The starting design was a 93-residue minibinder that lay with its first and third helices against the target, a Terrabacteria-group response regulator with a CheY-like receiver domain and a winged-helix DNA-binding domain. The target sequence may cover just one domain.

Target: MDIPGRRARVNGVDVDLTKREFDLLAVLAEHKTAVLSRAQLLELVWGYDFAADTNVVDVFIGYLRRKLEAGGGPRLLHTVRGVGFVLRMQ

Starting binder: NDLFLNFLAYFLKMVRRALRERRSGERRELRRNEREEEEAVKKAIKTFNGSESAFLKLLIKFARKIVRGDDDDDEPIRRLRRRRRRRKKKKKR

Structure prediction before any mutation:
Amino acid sequence: MDIPGRRARVNGVDVDLTKREFDLLAVLAEHKTAVLSRAQLLELVWGYDFAADTNVVDVFIGYLRRKLEAGGGPRLLHTVRGVGFVLRMQ
Amino acid sequence: NDLFLNFLAYFLKMVRRALRERRSGERRELRRNEREEEEAVKKAIKTFNGSESAFLKLLIKFARKIVRGDDDDDEPIRRLRRRRRRRKKKKKR
């Protein structure tokens, strides 16, 4: 029995989360529905790496959001302006 | 849909534990704890709607990659990091 040998290589994104991005998602999920500030996320995900600025949080939130949306899942990652970020169902 | 978020939190916590155990060299002779986790994941894929299931499958694929053998990949940020300023910031109390 032959399966058609066609592989539809959709314009699929190589959506590989880095370990840091996965940790960021995991921390947000652990505190789901709670808004975590940039300082909280920096400590929880990057630890006490004093070389990291809080803007690294925004950079990785952007990476993570883009990759999650490319994966076709529900929109989970939300920005609460002036406060931080939250993982919740819409 | 709180069930989906609850499962997502459980799943990601499970993955982080596996990563931590791999880094520390502590191997869990995983008897059934790991099997129970795999069965819960399989059941969740069948339970949640199509887009939620698709998302879980994607996360499982990534989790397997980073648990099995991916090294720590936060290098891009650290490589861009300037050498730290040696500042005497002291607080006297």

All structures and effects on binding were computed, not measured.

On binder helix 1, Leu5 rested against target Lys32, Leu87, Arg88 and Met89, and Leu12 against target Phe22, Leu25 and Ala26. On helix 3, Phe55 met target Leu68 and the loop after it, while Phe62 reached target Phe22. Each new design was made from the incumbent, the best design so far. Mutated residues are always the binder's.

The first design combined Leu8 to Phe, Leu19 to Phe and Arg84 to Tyr. Leu8 had grazed target Leu76 and Leu87, Leu19 had grazed target Lys19, and loop residue Arg84 had no stable partner. It ranked far lower and could not be placed reliably, perhaps because the rings crowded helix 1.

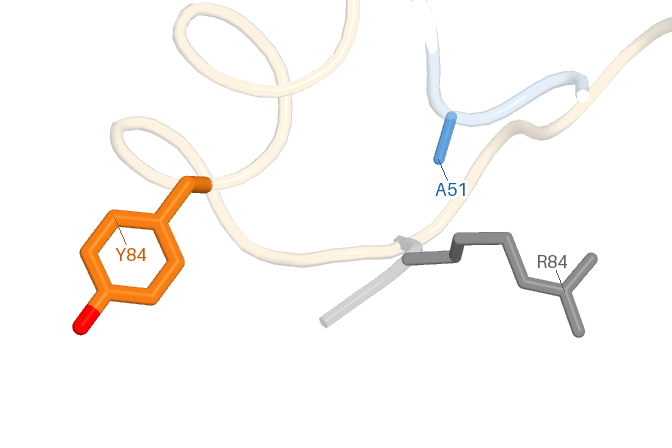
Arg84 to Tyr, overlaid on the earlier pose, with the old side chain gray, the new one orange and target Ala51 blue. The close-ups each come from a single predicted structure, whose polar contacts are dashed; the text counts only contacts that most of the models share.

On helix 3, Glu52 to Tyr came with Phe62 to Asp. Glu52 had skimmed target Pro74 and Met89, while Phe62 had covered target Val15, Asp16, Leu17 and Phe22. Predicted binding was essentially unchanged. In a shifted pose, Tyr52 pressed on target Pro74 and Met89, and Asp62 hydrogen-bonded to the target Leu17 backbone but approached the like charge of target Asp16. Gains and losses may have cancelled, and neither mutation was kept.

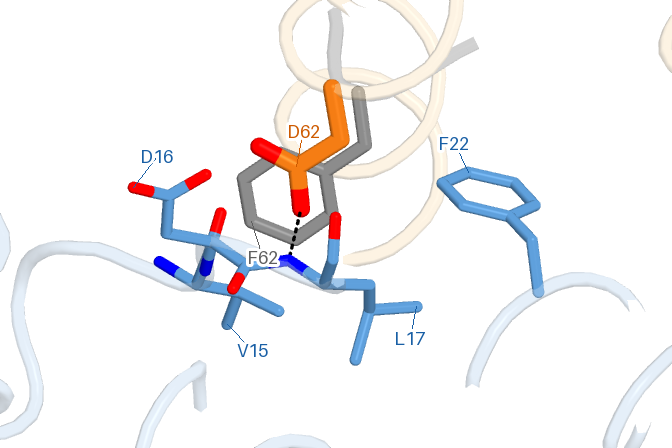
Phe62 to Asp, with target Val15, Asp16, Leu17 and Phe22.

Leu5 to Phe, Val15 to Trp and Asp72 to Gln altered, respectively, the contact with the target's Leu87 patch, a contact with target Phe22 and an unengaged loop position. This was a far poorer predicted binder. No dependable pose emerged, so crowding by the larger side chains is only a guess.

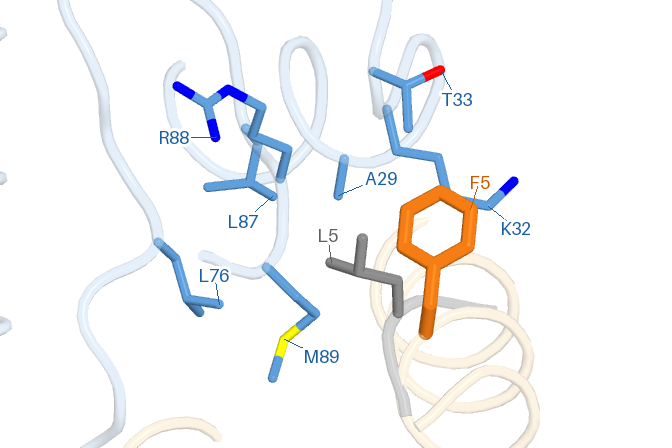
Leu5 to Phe on the earlier pose, with target Lys32, Leu87 and Met89.

Next came Phe11 to Leu, at a position without lasting target contact, and Phe62 to Leu, beside target Leu17 and Phe22. The design ranked lower, with an uncertain pose. Losing the rings may have loosened the interface or the binder's own core.

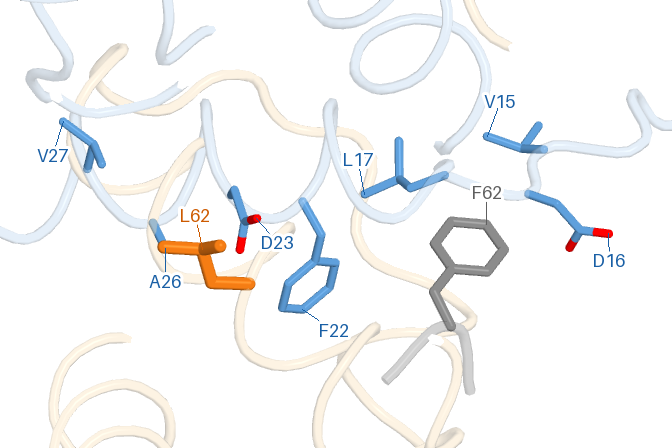
Phe62 to Leu on the earlier pose, with target Leu17 and Phe22.

Three helix 1 leucines changed together: Leu5 to Phe and Leu8 to Phe, both near target Leu87, and Leu12 to Asn, against target Phe22, Leu25 and Ala26. Binding was predicted to weaken greatly, and no trustworthy pose was found. Burying a polar amide is usually costly, though the added rings could also have been responsible.

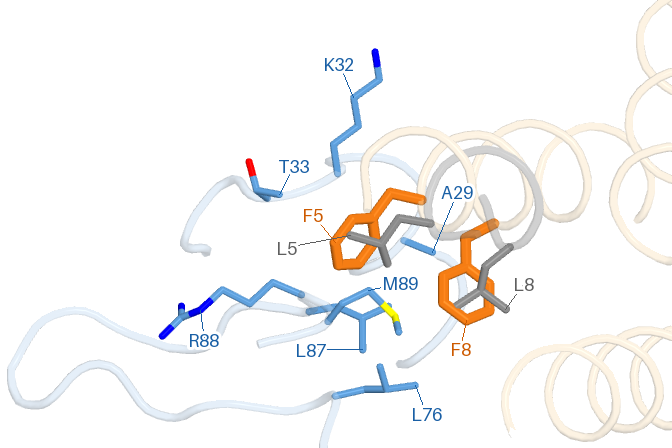
Leu5 to Phe and Leu8 to Phe, with target Leu76, Leu87 and Met89.

Another design carried Phe4 to Leu, Leu12 to Tyr and Ile66 to Pro. Phe4 had touched target Leu76 and Met89, and the other two had met target Phe22. It ranked far lower, its placement unresolved. Tyrosine may have been too large, and proline tends to break helices.

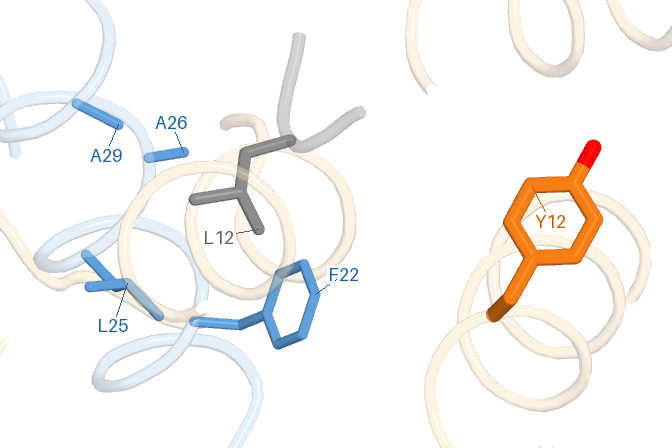
Leu12 to Tyr on the earlier pose, with target Phe22, Leu25 and Ala26.

Asn6 to Thr and Arg16 to Leu changed helix 1 residues that had made a hydrogen bond to target Lys32 and a salt bridge to target Asp23, respectively. The result was expected to be a much weaker binder. It had no convincing pose, suggesting that these polar links helped position the helix.

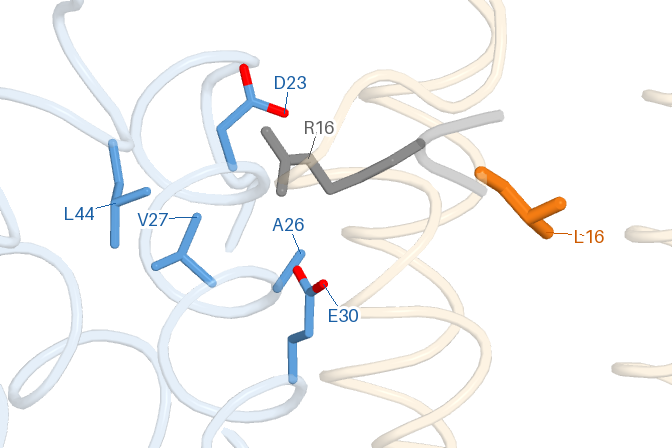
Arg16 to Leu on the earlier pose, with target Asp23, Ala26 and Glu30.

Asn6 to Asp was then joined by Ser51 to Gly and Phe55 to Ile. Asn6 had bonded to target Lys32, Ser51 had brushed the target's glycine-rich loop, and Phe55 had lain against target Leu68, Gly73, Pro74 and Leu76. This design ranked far higher and became the incumbent. Asp6 formed a salt bridge with target Lys32, Ile55 kept the Leu68 contact, and binder Ala54 reached target Gly71. Charge pairing and a closer fit of smaller side chains may both have helped, but their shares cannot be separated.

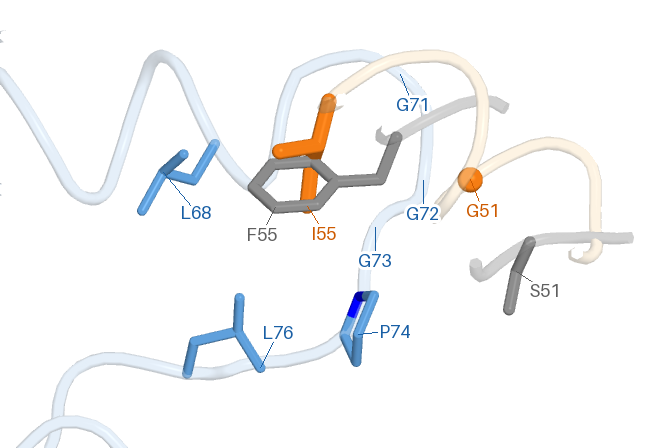
Phe55 to Ile and Ser51 to Gly, with target Leu68 and Gly71 through Pro74.

On that background came Leu5 to Trp, Arg16 to Leu and Arg85 to Ser. Leu5 occupied its usual patch, Arg16 by now paired with target Glu30, and Arg85 had no regular partner. The set was predicted to weaken binding. The pose moved, with Trp5 adding target Leu76 and Leu16 meeting target Lys19, Phe22 and Asp23. The extra packing perhaps failed to offset the displacement and the loss of Arg16's salt bridge.

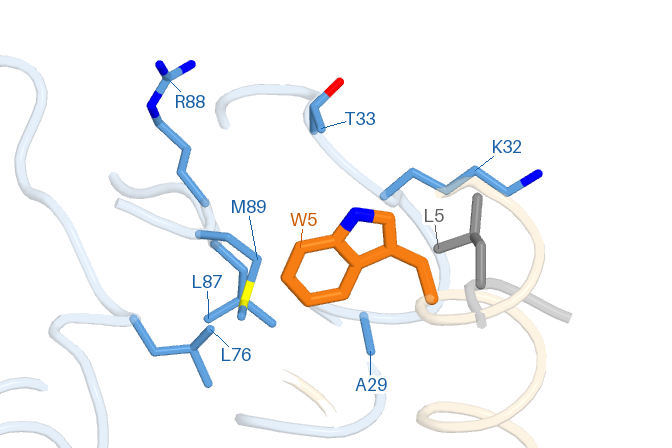
Leu5 to Trp, with the old binder overlaid on the new pose, beside target Lys32, Leu76 and Leu87.

Phe4 to Gln and Leu5 to Glu replaced a light contact with target Leu76 and Met89 and a fuller one with the Leu87 patch. A far poorer predicted binder resulted, without a reliable pose. This largely nonpolar surface probably could not repay the cost of stripping water from polar groups.

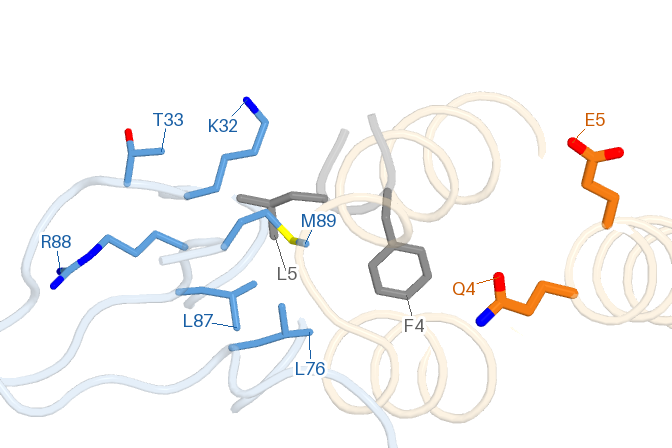
Leu5 to Glu and Phe4 to Gln on the earlier pose, with target Leu76, Leu87 and Met89.

Leu5 to Gln, at the same patch, accompanied Glu52 to Asn and Lys61 to Arg. Glu52 had rested on target Pro74, and Lys61 had paired with target Asp16. The design ranked far lower and its pose was doubtful. Losing Leu5 was again a plausible cause, though not an isolated one.

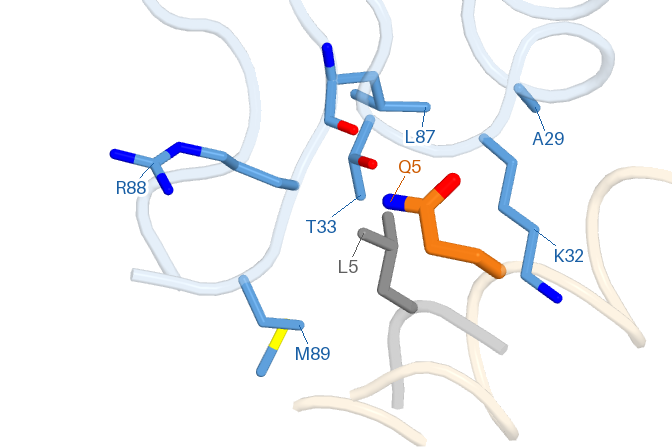
Leu5 to Gln, with target Lys32, Leu87 and Met89.

Leu12 to Ile, against target Phe22, Leu25 and Ala26, was combined with Leu19 to Arg and Asp71 to Glu, both then without stable contacts. These were predicted to strengthen binding, and all three were carried forward. Ile12 kept the same partners, Arg19 formed a salt bridge with target Asp23, and Glu71 just reached target Lys19. The new charge pair may explain the gain.

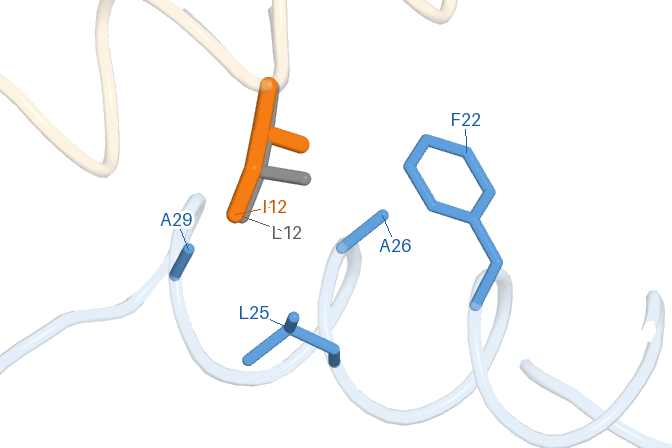
Leu12 to Ile, with target Phe22, Leu25 and Ala26.

Arg19 to Trp and Lys65 to Phe followed, changing the partner of target Asp23 and a residue that grazed target Leu17. The design ranked lower. Trp19 leaned on target Lys19 and Phe22, while Phe65 found no lasting contact, suggesting that aromatic packing did not make up for the salt bridge.

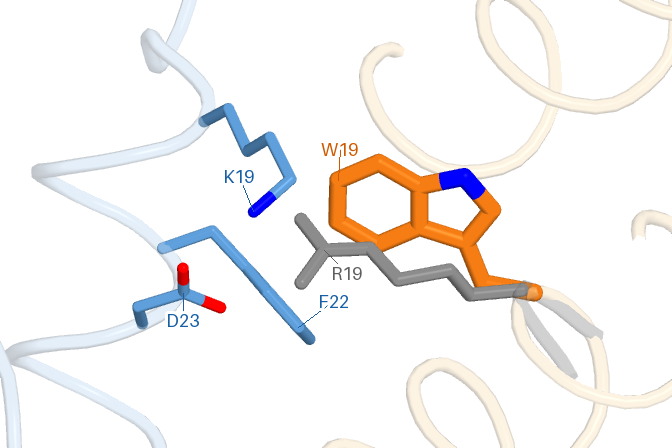
Arg19 to Trp, with target Lys19, Phe22 and Asp23.

Leu5 to Thr, Val15 to Trp and Glu52 to Trp altered contacts with the target's Leu87 patch, Phe22 and Pro74, respectively. Predicted binding fell sharply, leaving no clear pose. Threonine may have underfilled its site, or the tryptophans overfilled theirs.

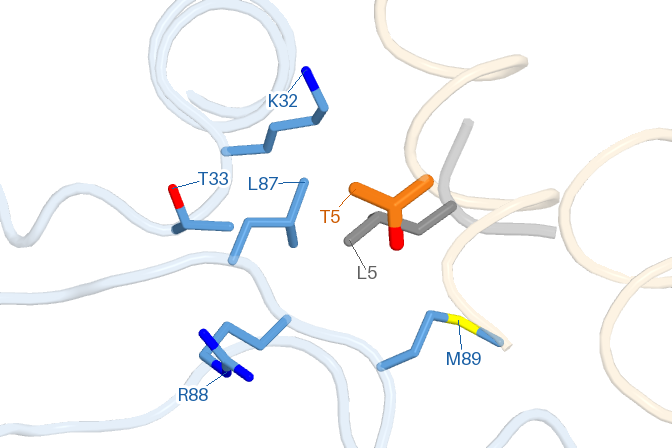
Leu5 to Thr, with target Lys32, Leu87 and Met89.

Gly51 to Phe and Ala54 to Ser faced the target's glycine-rich loop, which Gly51 had skimmed and Ala54 had met at Gly71. This was a poorer predicted binder. Phe51 reached target Gly73, Pro74 and Met89, but Ser54 made only faint contact and binder Glu52 left target Pro74. The added bulk may have held the helix away.

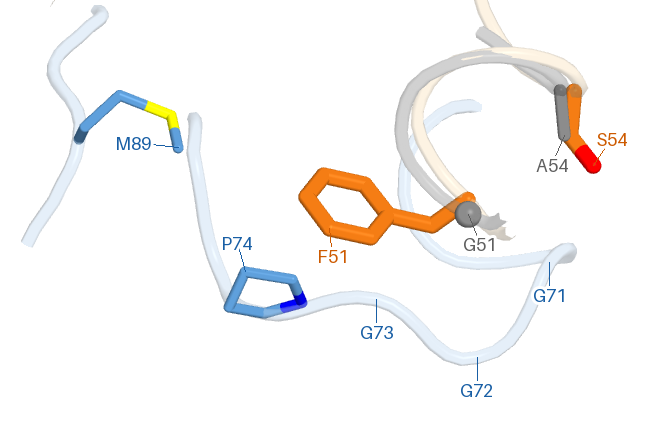
Gly51 to Phe and Ala54 to Ser, with target Gly71 through Pro74 and Met89.

Asp6 to Ala changed the partner of target Lys32, and Leu58 to Tyr a residue nestled against target Val15, Asp16 and Lys67. The pair ranked far lower and yielded no credible pose. The missing charge, the larger ring or both could have been responsible.

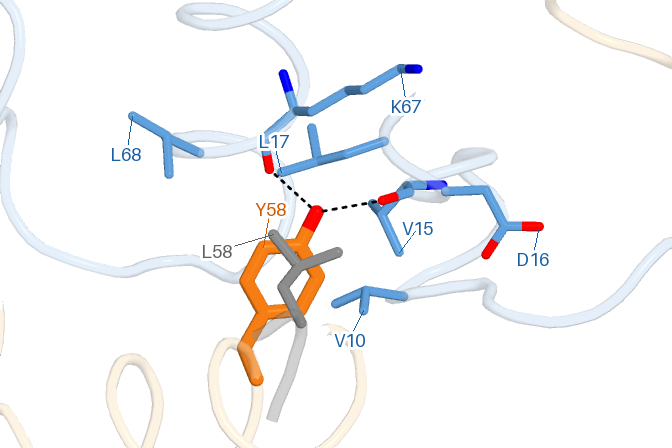
Leu58 to Tyr, with target Val15, Asp16 and Lys67.

Asp72 to Arg and Arg93 to Gln changed two loop residues with no persistent target contact. The design was expected to be a stronger binder and became the incumbent. Arg72 lay against target Thr18 and made a backbone-to-backbone hydrogen bond with target Lys19. Binder Asp74 reached target Thr18 and Phe60, although near the like-charged Glu21. Reducing the loop's negative charge may have helped it settle there.

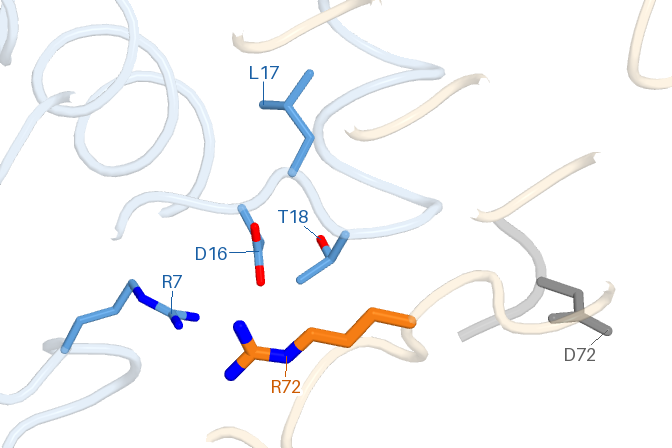
Asp72 to Arg, with the old binder overlaid on the new pose, beside target Asp16, Leu17 and Thr18.

Phe4 to Trp, Leu58 to Asn and Arg72 to His were tried together. Phe4 had brushed target Leu76 and Met89, Leu58 had contacted target Val15, Asp16, Leu17 and Lys67, and Arg72 had held target Thr18 and Lys19. Binding was predicted to weaken greatly. Trp4 met target Met89 and His72 preserved the loop contacts. Asn58 hydrogen-bonded to the target Lys67 backbone but packed only against target Val15, making lost nonpolar packing a likely contributor.

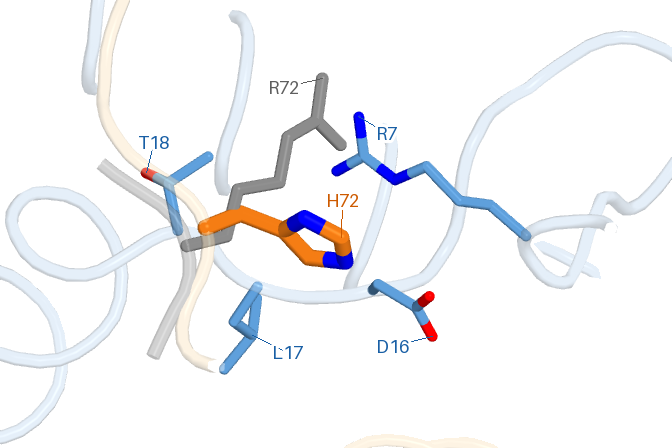
Arg72 to His, with target Asp16, Leu17 and Thr18.

The best design overall carried Asn6 to Asp, Leu12 to Ile, Leu19 to Arg, Ser51 to Gly, Phe55 to Ile, Asp71 to Glu, Asp72 to Arg and Arg93 to Gln. It ranked far higher than the start, with a confidently predicted interface.

Final binder: NDLFLDFLAYFIKMVRRARRERRSGERRELRRNEREEEEAVKKAIKTFNGGESAILKLLIKFARKIVRGDERDDEPIRRLRRRRRRRKKKKKQ

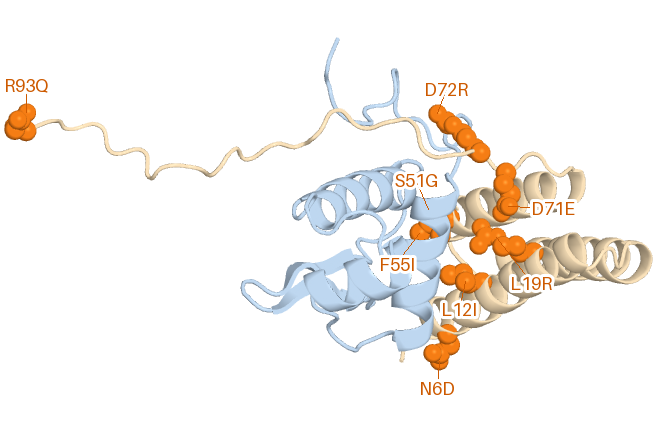
The final complex, with the target pale blue, the binder pale orange and the mutated side chains as orange spheres.

Because mutations came in groups, the preferences at single positions are inferences. The predictions favor a nonpolar center of mostly moderate-sized side chains: binder Leu5 on the target's Leu87 patch, binder Ile12, Val15, Leu59 and Phe62 around target Phe22, and binder Ile55 and Leu58 beside target Leu68 and Lys67. Small residues at binder positions 51 and 54 appear to suit the glycine-rich loop.

Around that center they favor complementary charges, with binder Asp6 facing target Lys32, Arg16 facing Glu30, Arg19 facing Asp23, and Lys61 and Lys65 facing Asp16. They also favor a binder loop around Arg72 that runs along target Thr18 and Lys19. They argue against replacing Leu5, putting polar or bulky residues at binder positions 12 and 58, placing tryptophan at 15, or trading salt bridges for more hydrophobic surface.